Design review of a minibinder against a DUF86 domain-containing protein

The target was a DUF86 domain-containing protein with this sequence: MRSEQERLDDILQAIIRIKQYTAKHIFERDKLTQDGILYQLLIIGEAVRSLPSDFREKYAYIPWTSIIGMRNILIHEYFAINIEIVWGVVAQKLPELSDNIKKILKQIS

The starting binder had this sequence: MKEKRKLPMTKLLKKVVDYFVNPEGYKTVNEAVDEFAKKKGIDDEEKKKLYKLAKQLLTFYGMGESFTDEQLELLRFLLKYLSDVLNQ

Co-folded model of the target and the binder:
């Protein structure tokens, strides 16, 4: 439980950093901002990968497998990743993930 | 900007994503790409790009992302192929 709480907090902090990066930059072509966002997505995926499988099964409505898959793409195929798909994740999926993680933290706190 | 559409997620397709989005499952994803490329007459150099794209499409489909018609052509083929494999 304490380790799960720490991993969930890591996910929330990474989402916060992504929000800060996007709030400061409206230019999707800024390479530094793109690399910063991609790194935070990798951090999110690593935190998910560190969660126990029985914990992830309990909250199966979160797409854990796909989040881990995203991390694997970022590690092995960083320069081939489709940036337009990434912007969709940032704009639409991270807020949803943040809300769900906050609900879980309240349940286990 | 090209129009993007969201392909609905079903219980079966969630199982497909969960089963195949990993290093072992990517071997079967690559087999699906081989078949797609054969049917479309796509050369080996372009097929190498499709291996990378297929993993991304399947992974981000699992996150509920939307795709262009061109991306959906490959994604629908992958999902059909992988569903058939899972049900054998």

All structures and outcomes here were computed, and none has been checked by experiment.

The first step made the binder replacements K6E, K55D and F60V. K6 had sat near the like-charged target K93, K55 had formed a salt bridge with target E77, and F60 had rested against target M70, I85 and V89. The variant was expected to bind much more weakly than the starting design, which remained the best design so far. It could not be placed reliably on the target. Any relief of repulsion from K6E was probably outweighed by putting an acid beside E77 and shrinking a hydrophobic anchor.

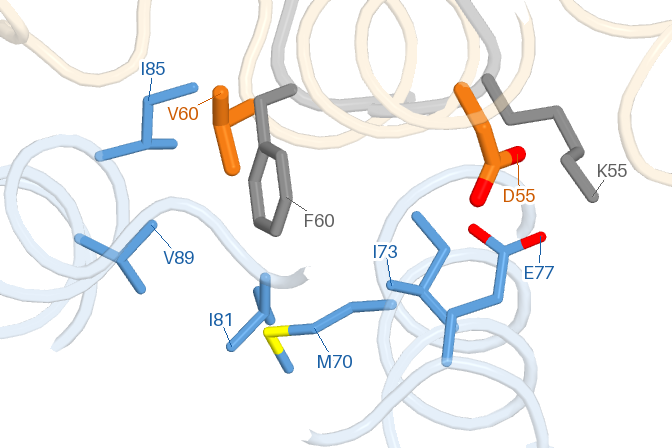
F60V and K55D laid onto the earlier design's pose near target M70, E77, I85 and V89, with old side chains in gray, new ones in orange and target residues in blue. Dashes in these pictures mark polar contacts in a single prediction; a bond that most other predictions lack is treated as absent in the text.

The next step combined G62H, in the binder's third helix, with E65W, in the loop after it. G62 had grazed target P63 and S66, and E65 had lain against target G88. Modeling suggested a large loss of affinity, and the pair was dropped. No dependable pose emerged, perhaps because there was too little room for the new rings.

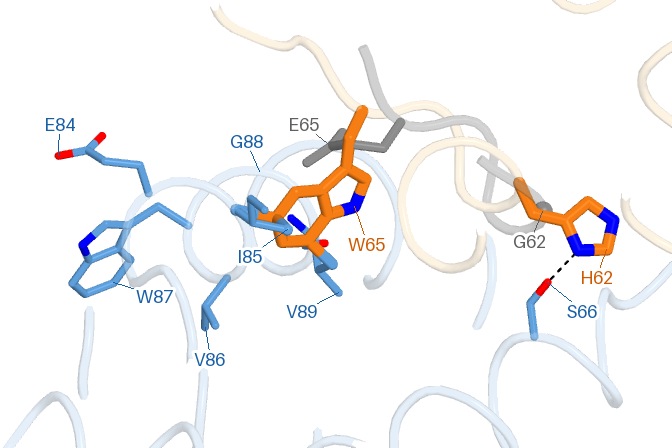
E65W and G62H with target S66, I85, G88 and V89.

P8E and E65A followed, changing a binder loop proline with no lasting target contact and the glutamate beside target G88. They yielded a binder predicted to grip less firmly, and were not kept. E8 made no lasting contact either, and A65 only brushed target I85 and V89. Binder F60 and M63 picked up target V86 and M70, respectively, but K6 moved away from target K93 and G64 lost its backbone hydrogen bond to that residue. Losing the bond may have been the cost, though neither replacement could be singled out.

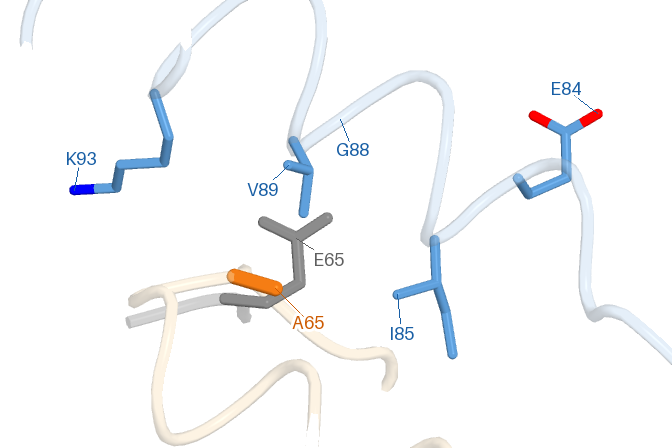
E65A with target I85, G88, V89 and K93.

Another step made M63S, E65D and Q71K. Binder M63 had leaned on target S66 and V89, E65 on G88, and Q71, in the fourth helix, had just reached N82 and I85. The model indicated severely impaired binding, with no credible pose, so the starting design stood. A small polar serine would plausibly leave bare the surface that methionine had covered.

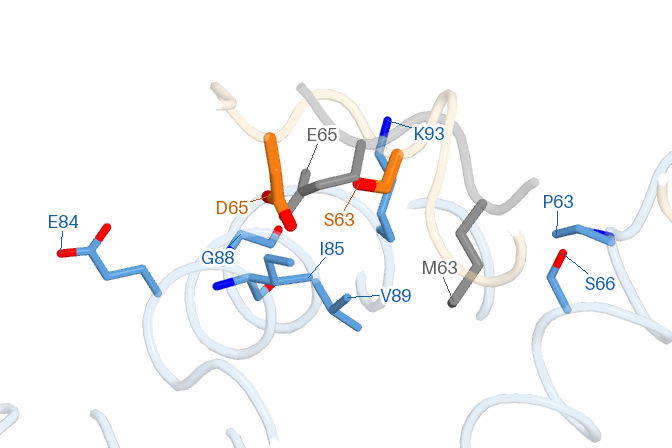
M63S and E65D laid onto the earlier design's pose near target S66, G88 and V89.

K4H, F60M and E65R came next. Binder K4 had skimmed target E84 from a loop, F60 had covered M70, I85 and V89, and E65 had met G88. The set was predicted to be strongly affinity-reducing and was discarded. Its placement was uncertain. Methionine is hydrophobic but lacks phenylalanine's rigid, flat face, which may have mattered, as may the charge reversal at binder position 65.

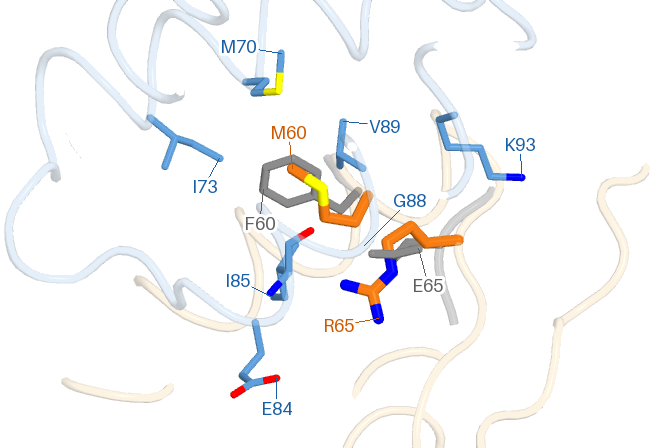
E65R and F60M with target M70, I85, G88 and V89.

The following step made K4L, D18Q and M63F. Binder K4 had been marginally in touch with target E84, D18 in the first helix had hydrogen-bonded to T65, and M63 had contacted S66 and V89. One would expect this variant to bind far more weakly than the best design so far, and it was set aside. L4 had no stable contact and Q18 only grazed target T65. F63 lay against target S66, I67, M70 and K93, with a backbone hydrogen bond to K93. Those added contacts did not explain the result, although the lost bond to T65 may have contributed.

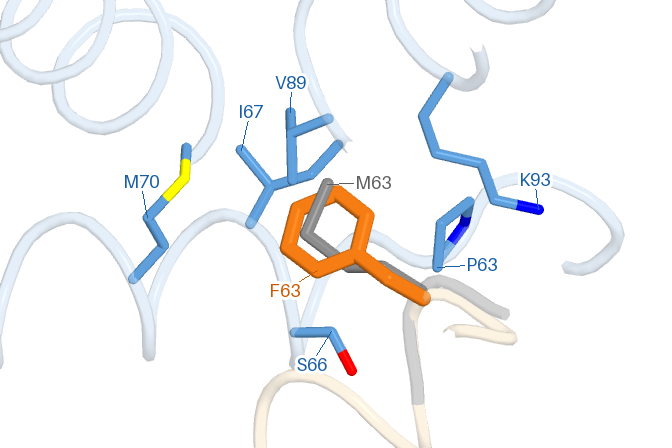
M63F with target S66, I67, M70, V89 and K93.

D18Y was then paired with T59N. Binder D18 had bonded to target T65, while T59, in the third helix, had nestled against S66, G69, M70 and I73 and made a backbone hydrogen bond to S66. Modeling suggested that the binder lost much of its affinity, and the pair was abandoned. No trustworthy pose was found. Asparagine lacks threonine's methyl group and may have been too polar for this snug site, while tyrosine may have disrupted the bond to T65.

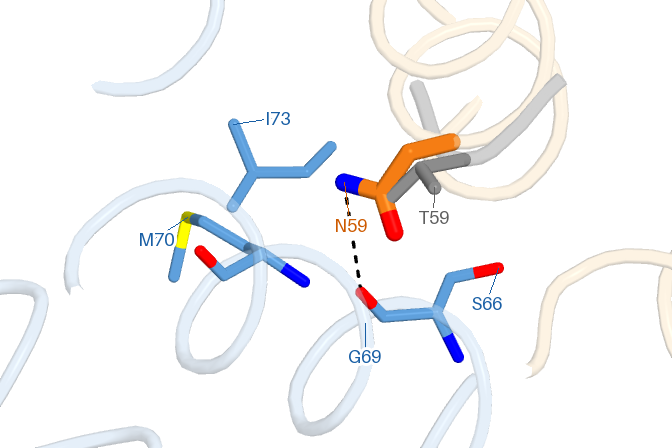
T59N with target S66, G69, M70 and I73.

The next replacements, Q56K and F60W, were a turn apart on the binder's third helix. Q56 had lain along target I73 and I81 and hydrogen-bonded to the backbone of A80 and N82, and F60 had occupied the M70, I85 and V89 patch. The resulting binder had a much looser predicted grip and no settled pose, and was not kept. Lysine cannot both donate and accept hydrogen bonds as an amide does, and tryptophan may have overfilled the patch.

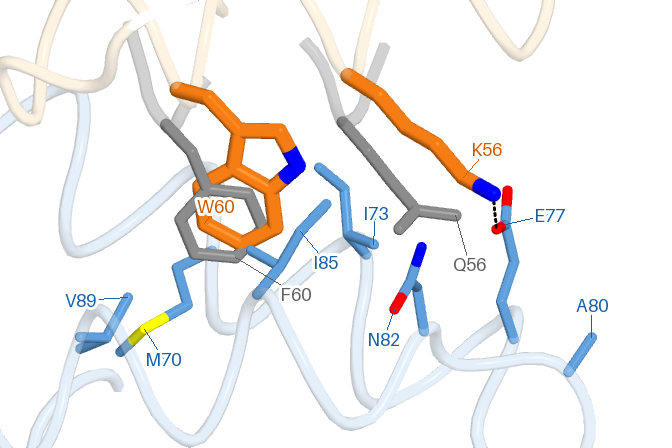
F60W and Q56K with target M70, I73, A80, N82, I85 and V89.

F60L and G64Y changed the same binder phenylalanine and the loop glycine whose backbone had bonded to target K93. The model pointed to heavily impaired binding, so nothing was carried forward. The complex was too uncertain to interpret. Leucine may have covered the patch less well, and tyrosine may have resisted a backbone turn that was easy for glycine.

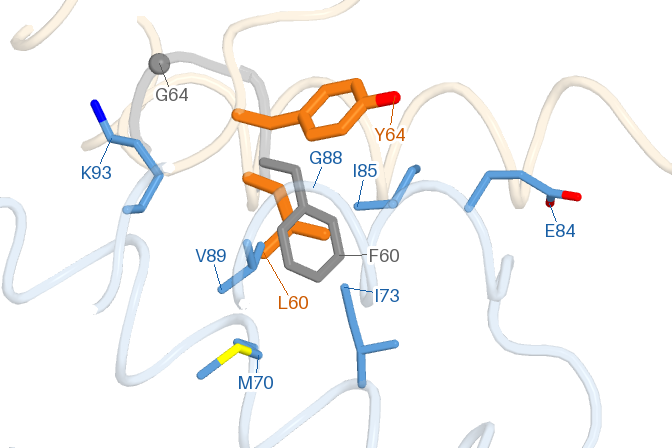
F60L and G64Y with target M70, I85, V89 and K93.

A further step made L57A, M63L and G64D. Binder L57 had lightly touched target I85, M63 had met S66 and V89, and G64 had bonded to K93. The combination was modeled as sharply affinity-reducing, lacked a reliable pose and was rejected. An acid near target K93 might have seemed favorable, but losing glycine's flexibility or methionine's reach could have outweighed it.

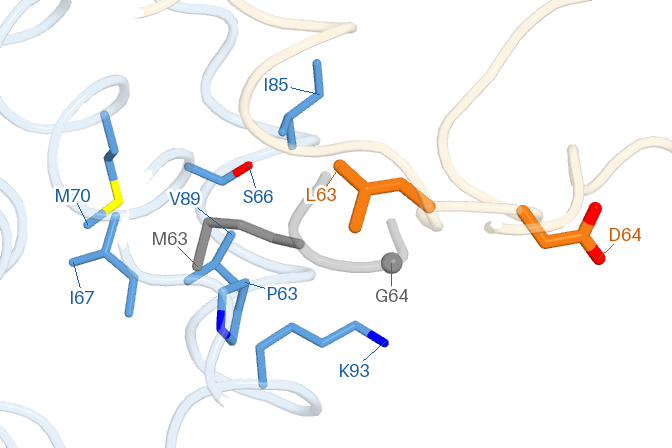
M63L and G64D laid onto the earlier design's pose near target S66, V89 and K93.

K4Y, L57M and T59L followed. Binder K4 and L57 had made only glancing contact with target E84 and I85, respectively, whereas T59 had fitted against S66, G69, M70 and I73. Much weaker binding was expected, and the starting design stayed in place. No convincing pose appeared. Target G69 lets a helix approach closely, so leucine at position 59 may have held the partners apart.

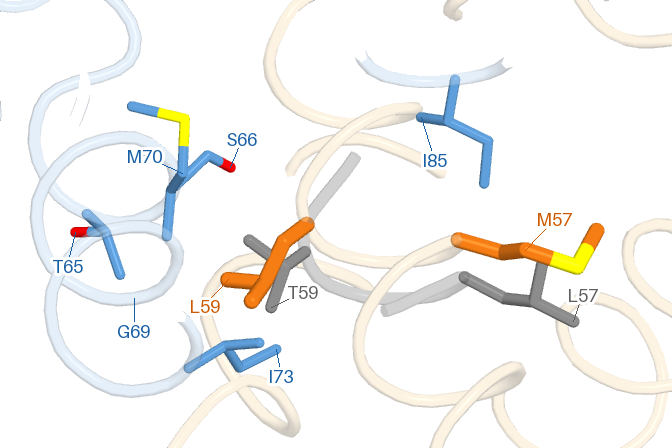
T59L and L57M with target S66, G69, M70, I73 and I85.

The next step made K27P and K52Y. Binder K27, in the second helix, had no persistent target contact, and K52, in the third, had rested on target E77. Modeling suggested a gain in affinity, and this variant became the best design so far. P27 stayed off the target, while Y52 spread across target E77, F79 and A80. Binder K55 now also lay against E77, and M63 traded V89 for I67. D18 kept touching target T65 without its hydrogen bond, and V21 lost contact with T65. The tyrosine's broader coverage was a likely reason for the gain, but the proline could also have helped by stiffening the binder.

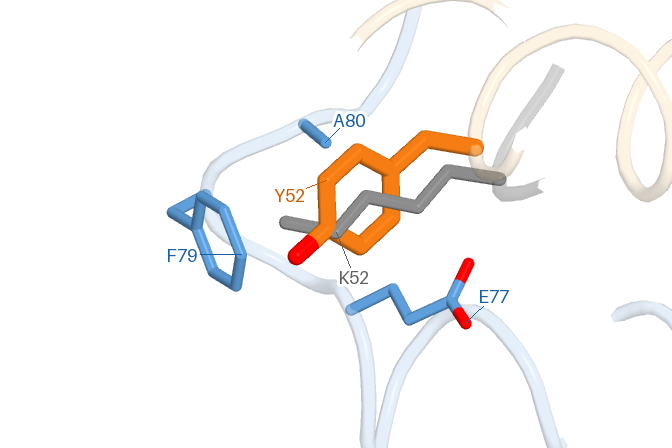
K52Y with target E77, F79 and A80.

On that background came Y26W, K39E and E65A. In the binder's second helix, Y26 had only skimmed target G69, N72 and I73, and K39 had no regular contact, while E65 in the loop had lain against G88. The replacements yielded a firmer predicted grip, and all were carried forward. W26 settled against target N72, I73, H76 and E77. Binder V21 now met T65 and G69, and P23 met N72. E39 stayed clear of the target and A65 just brushed V89. Since E65A had also appeared in a weaker variant, the larger ring at position 26 seemed the best explanation, though it was not tested alone.

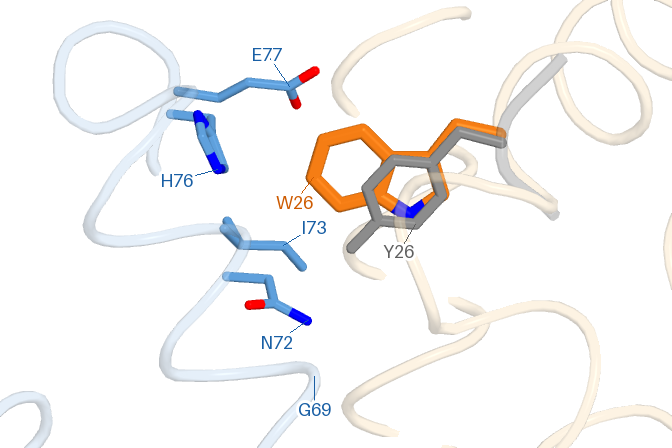
Y26W with target G69, N72, I73, H76 and E77.

K4F, L7K and W26K were tried next. Binder K4 had grazed target E84, L7 had no sustained contact, and W26 had covered N72, I73, H76 and E77. The model showed greatly impaired binding, and the variant was dropped. Neither F4 nor K7 held on to the target. K26 formed a salt bridge with target E77, but the ring's contacts were gone, as was the packing of binder V21 on G69, P23 on N72 and K55 on E77. An exposed charge pair was probably a poor substitute for a broad aromatic surface.

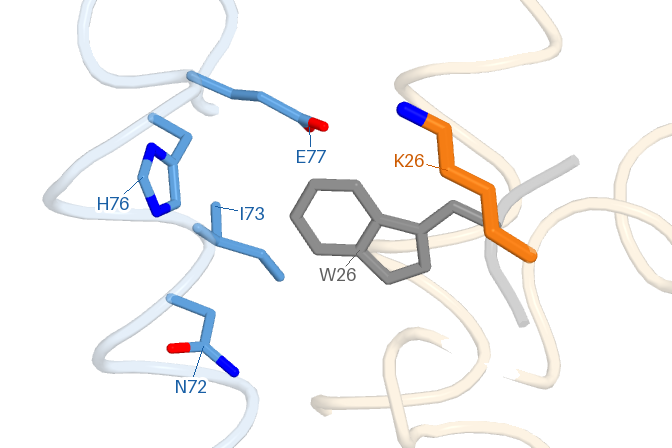
W26K with target N72, I73, H76 and E77.

Another step made D18Y and T59Y. In the best design so far, binder D18 had rested on target T65, and T59 on G69, M70 and I73. The pair was predicted to be strongly affinity-reducing and was not retained. No dependable pose remained. Crowding at position 59 was plausible, although D18Y had now appeared in two much weaker variants and could have shared the blame.

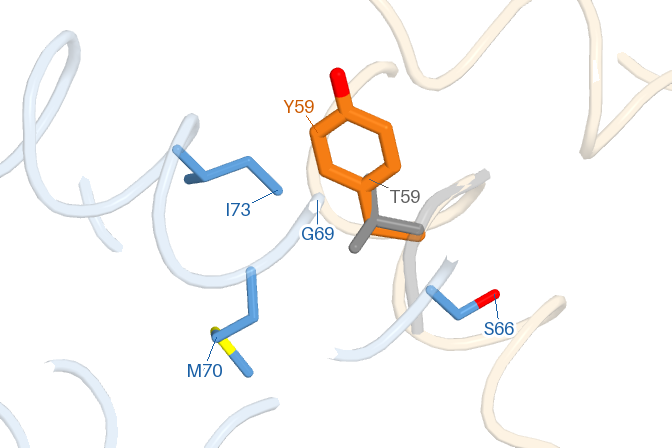
T59Y with target S66, G69, M70 and I73.

Q56N was then combined with T59L. Binder Q56 had contacted target I73 and I81 and bonded to the backbone of A80 and N82, while T59 had sat against G69, M70 and I73. This variant was expected to bind far more weakly than the best design so far, and it too was set aside without a credible pose. The shorter amide may have failed to reach the target backbone, and leucine may again have been too bulky.

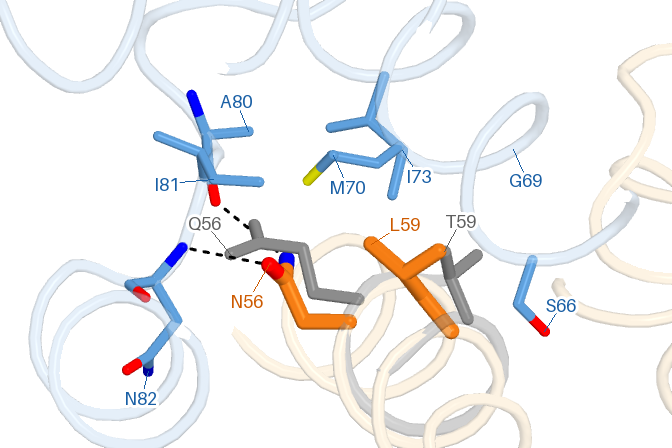
Q56N and T59L with target G69, M70, I73, A80, I81 and N82.

The best design overall carried K27P, K52Y, Y26W, K39E and E65A. It was predicted to bind far better than the starting design, through a confidently modeled interface, and had this sequence: MKEKRKLPMTKLLKKVVDYFVNPEGWPTVNEAVDEFAKEKGIDDEEKKKLYYLAKQLLTFYGMGASFTDEQLELLRFLLKYLSDVLNQ

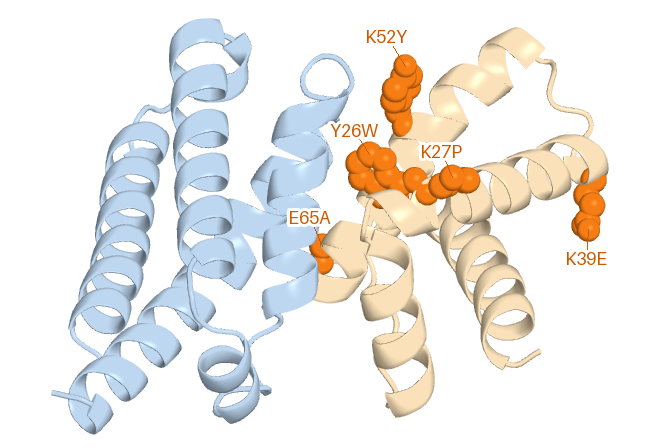
The whole final complex, with the target in pale blue, the binder in pale orange and side chains that differ from the start as orange spheres.

The predictions favored a conserved center on the binder's third helix. That meant an amide long enough to reach the backbone of target A80 and N82 at position 56, a compact threonine against G69, M70 and I73 at 59, and phenylalanine on M70, I85 and V89 at 60. They also favored a flexible methionine at 63 against target S66, I67 and M70, a lysine at 55 paired with E77, and glycine at 62 and 64. Every variant that altered these positions fared far worse in the model, though each carried other replacements too.

The predicted gains came with larger aromatic side chains at the edge of that center: tryptophan at binder position 26 over target N72, I73, H76 and E77, and tyrosine at 52 over E77 and A80. Binder D18, V21 and P23 supplied supporting contacts along target T65, G69 and N72. The predictions argued against adding bulk at position 59, resizing F60, putting an acid at 55, or trading the ring at 26 for a salt bridge.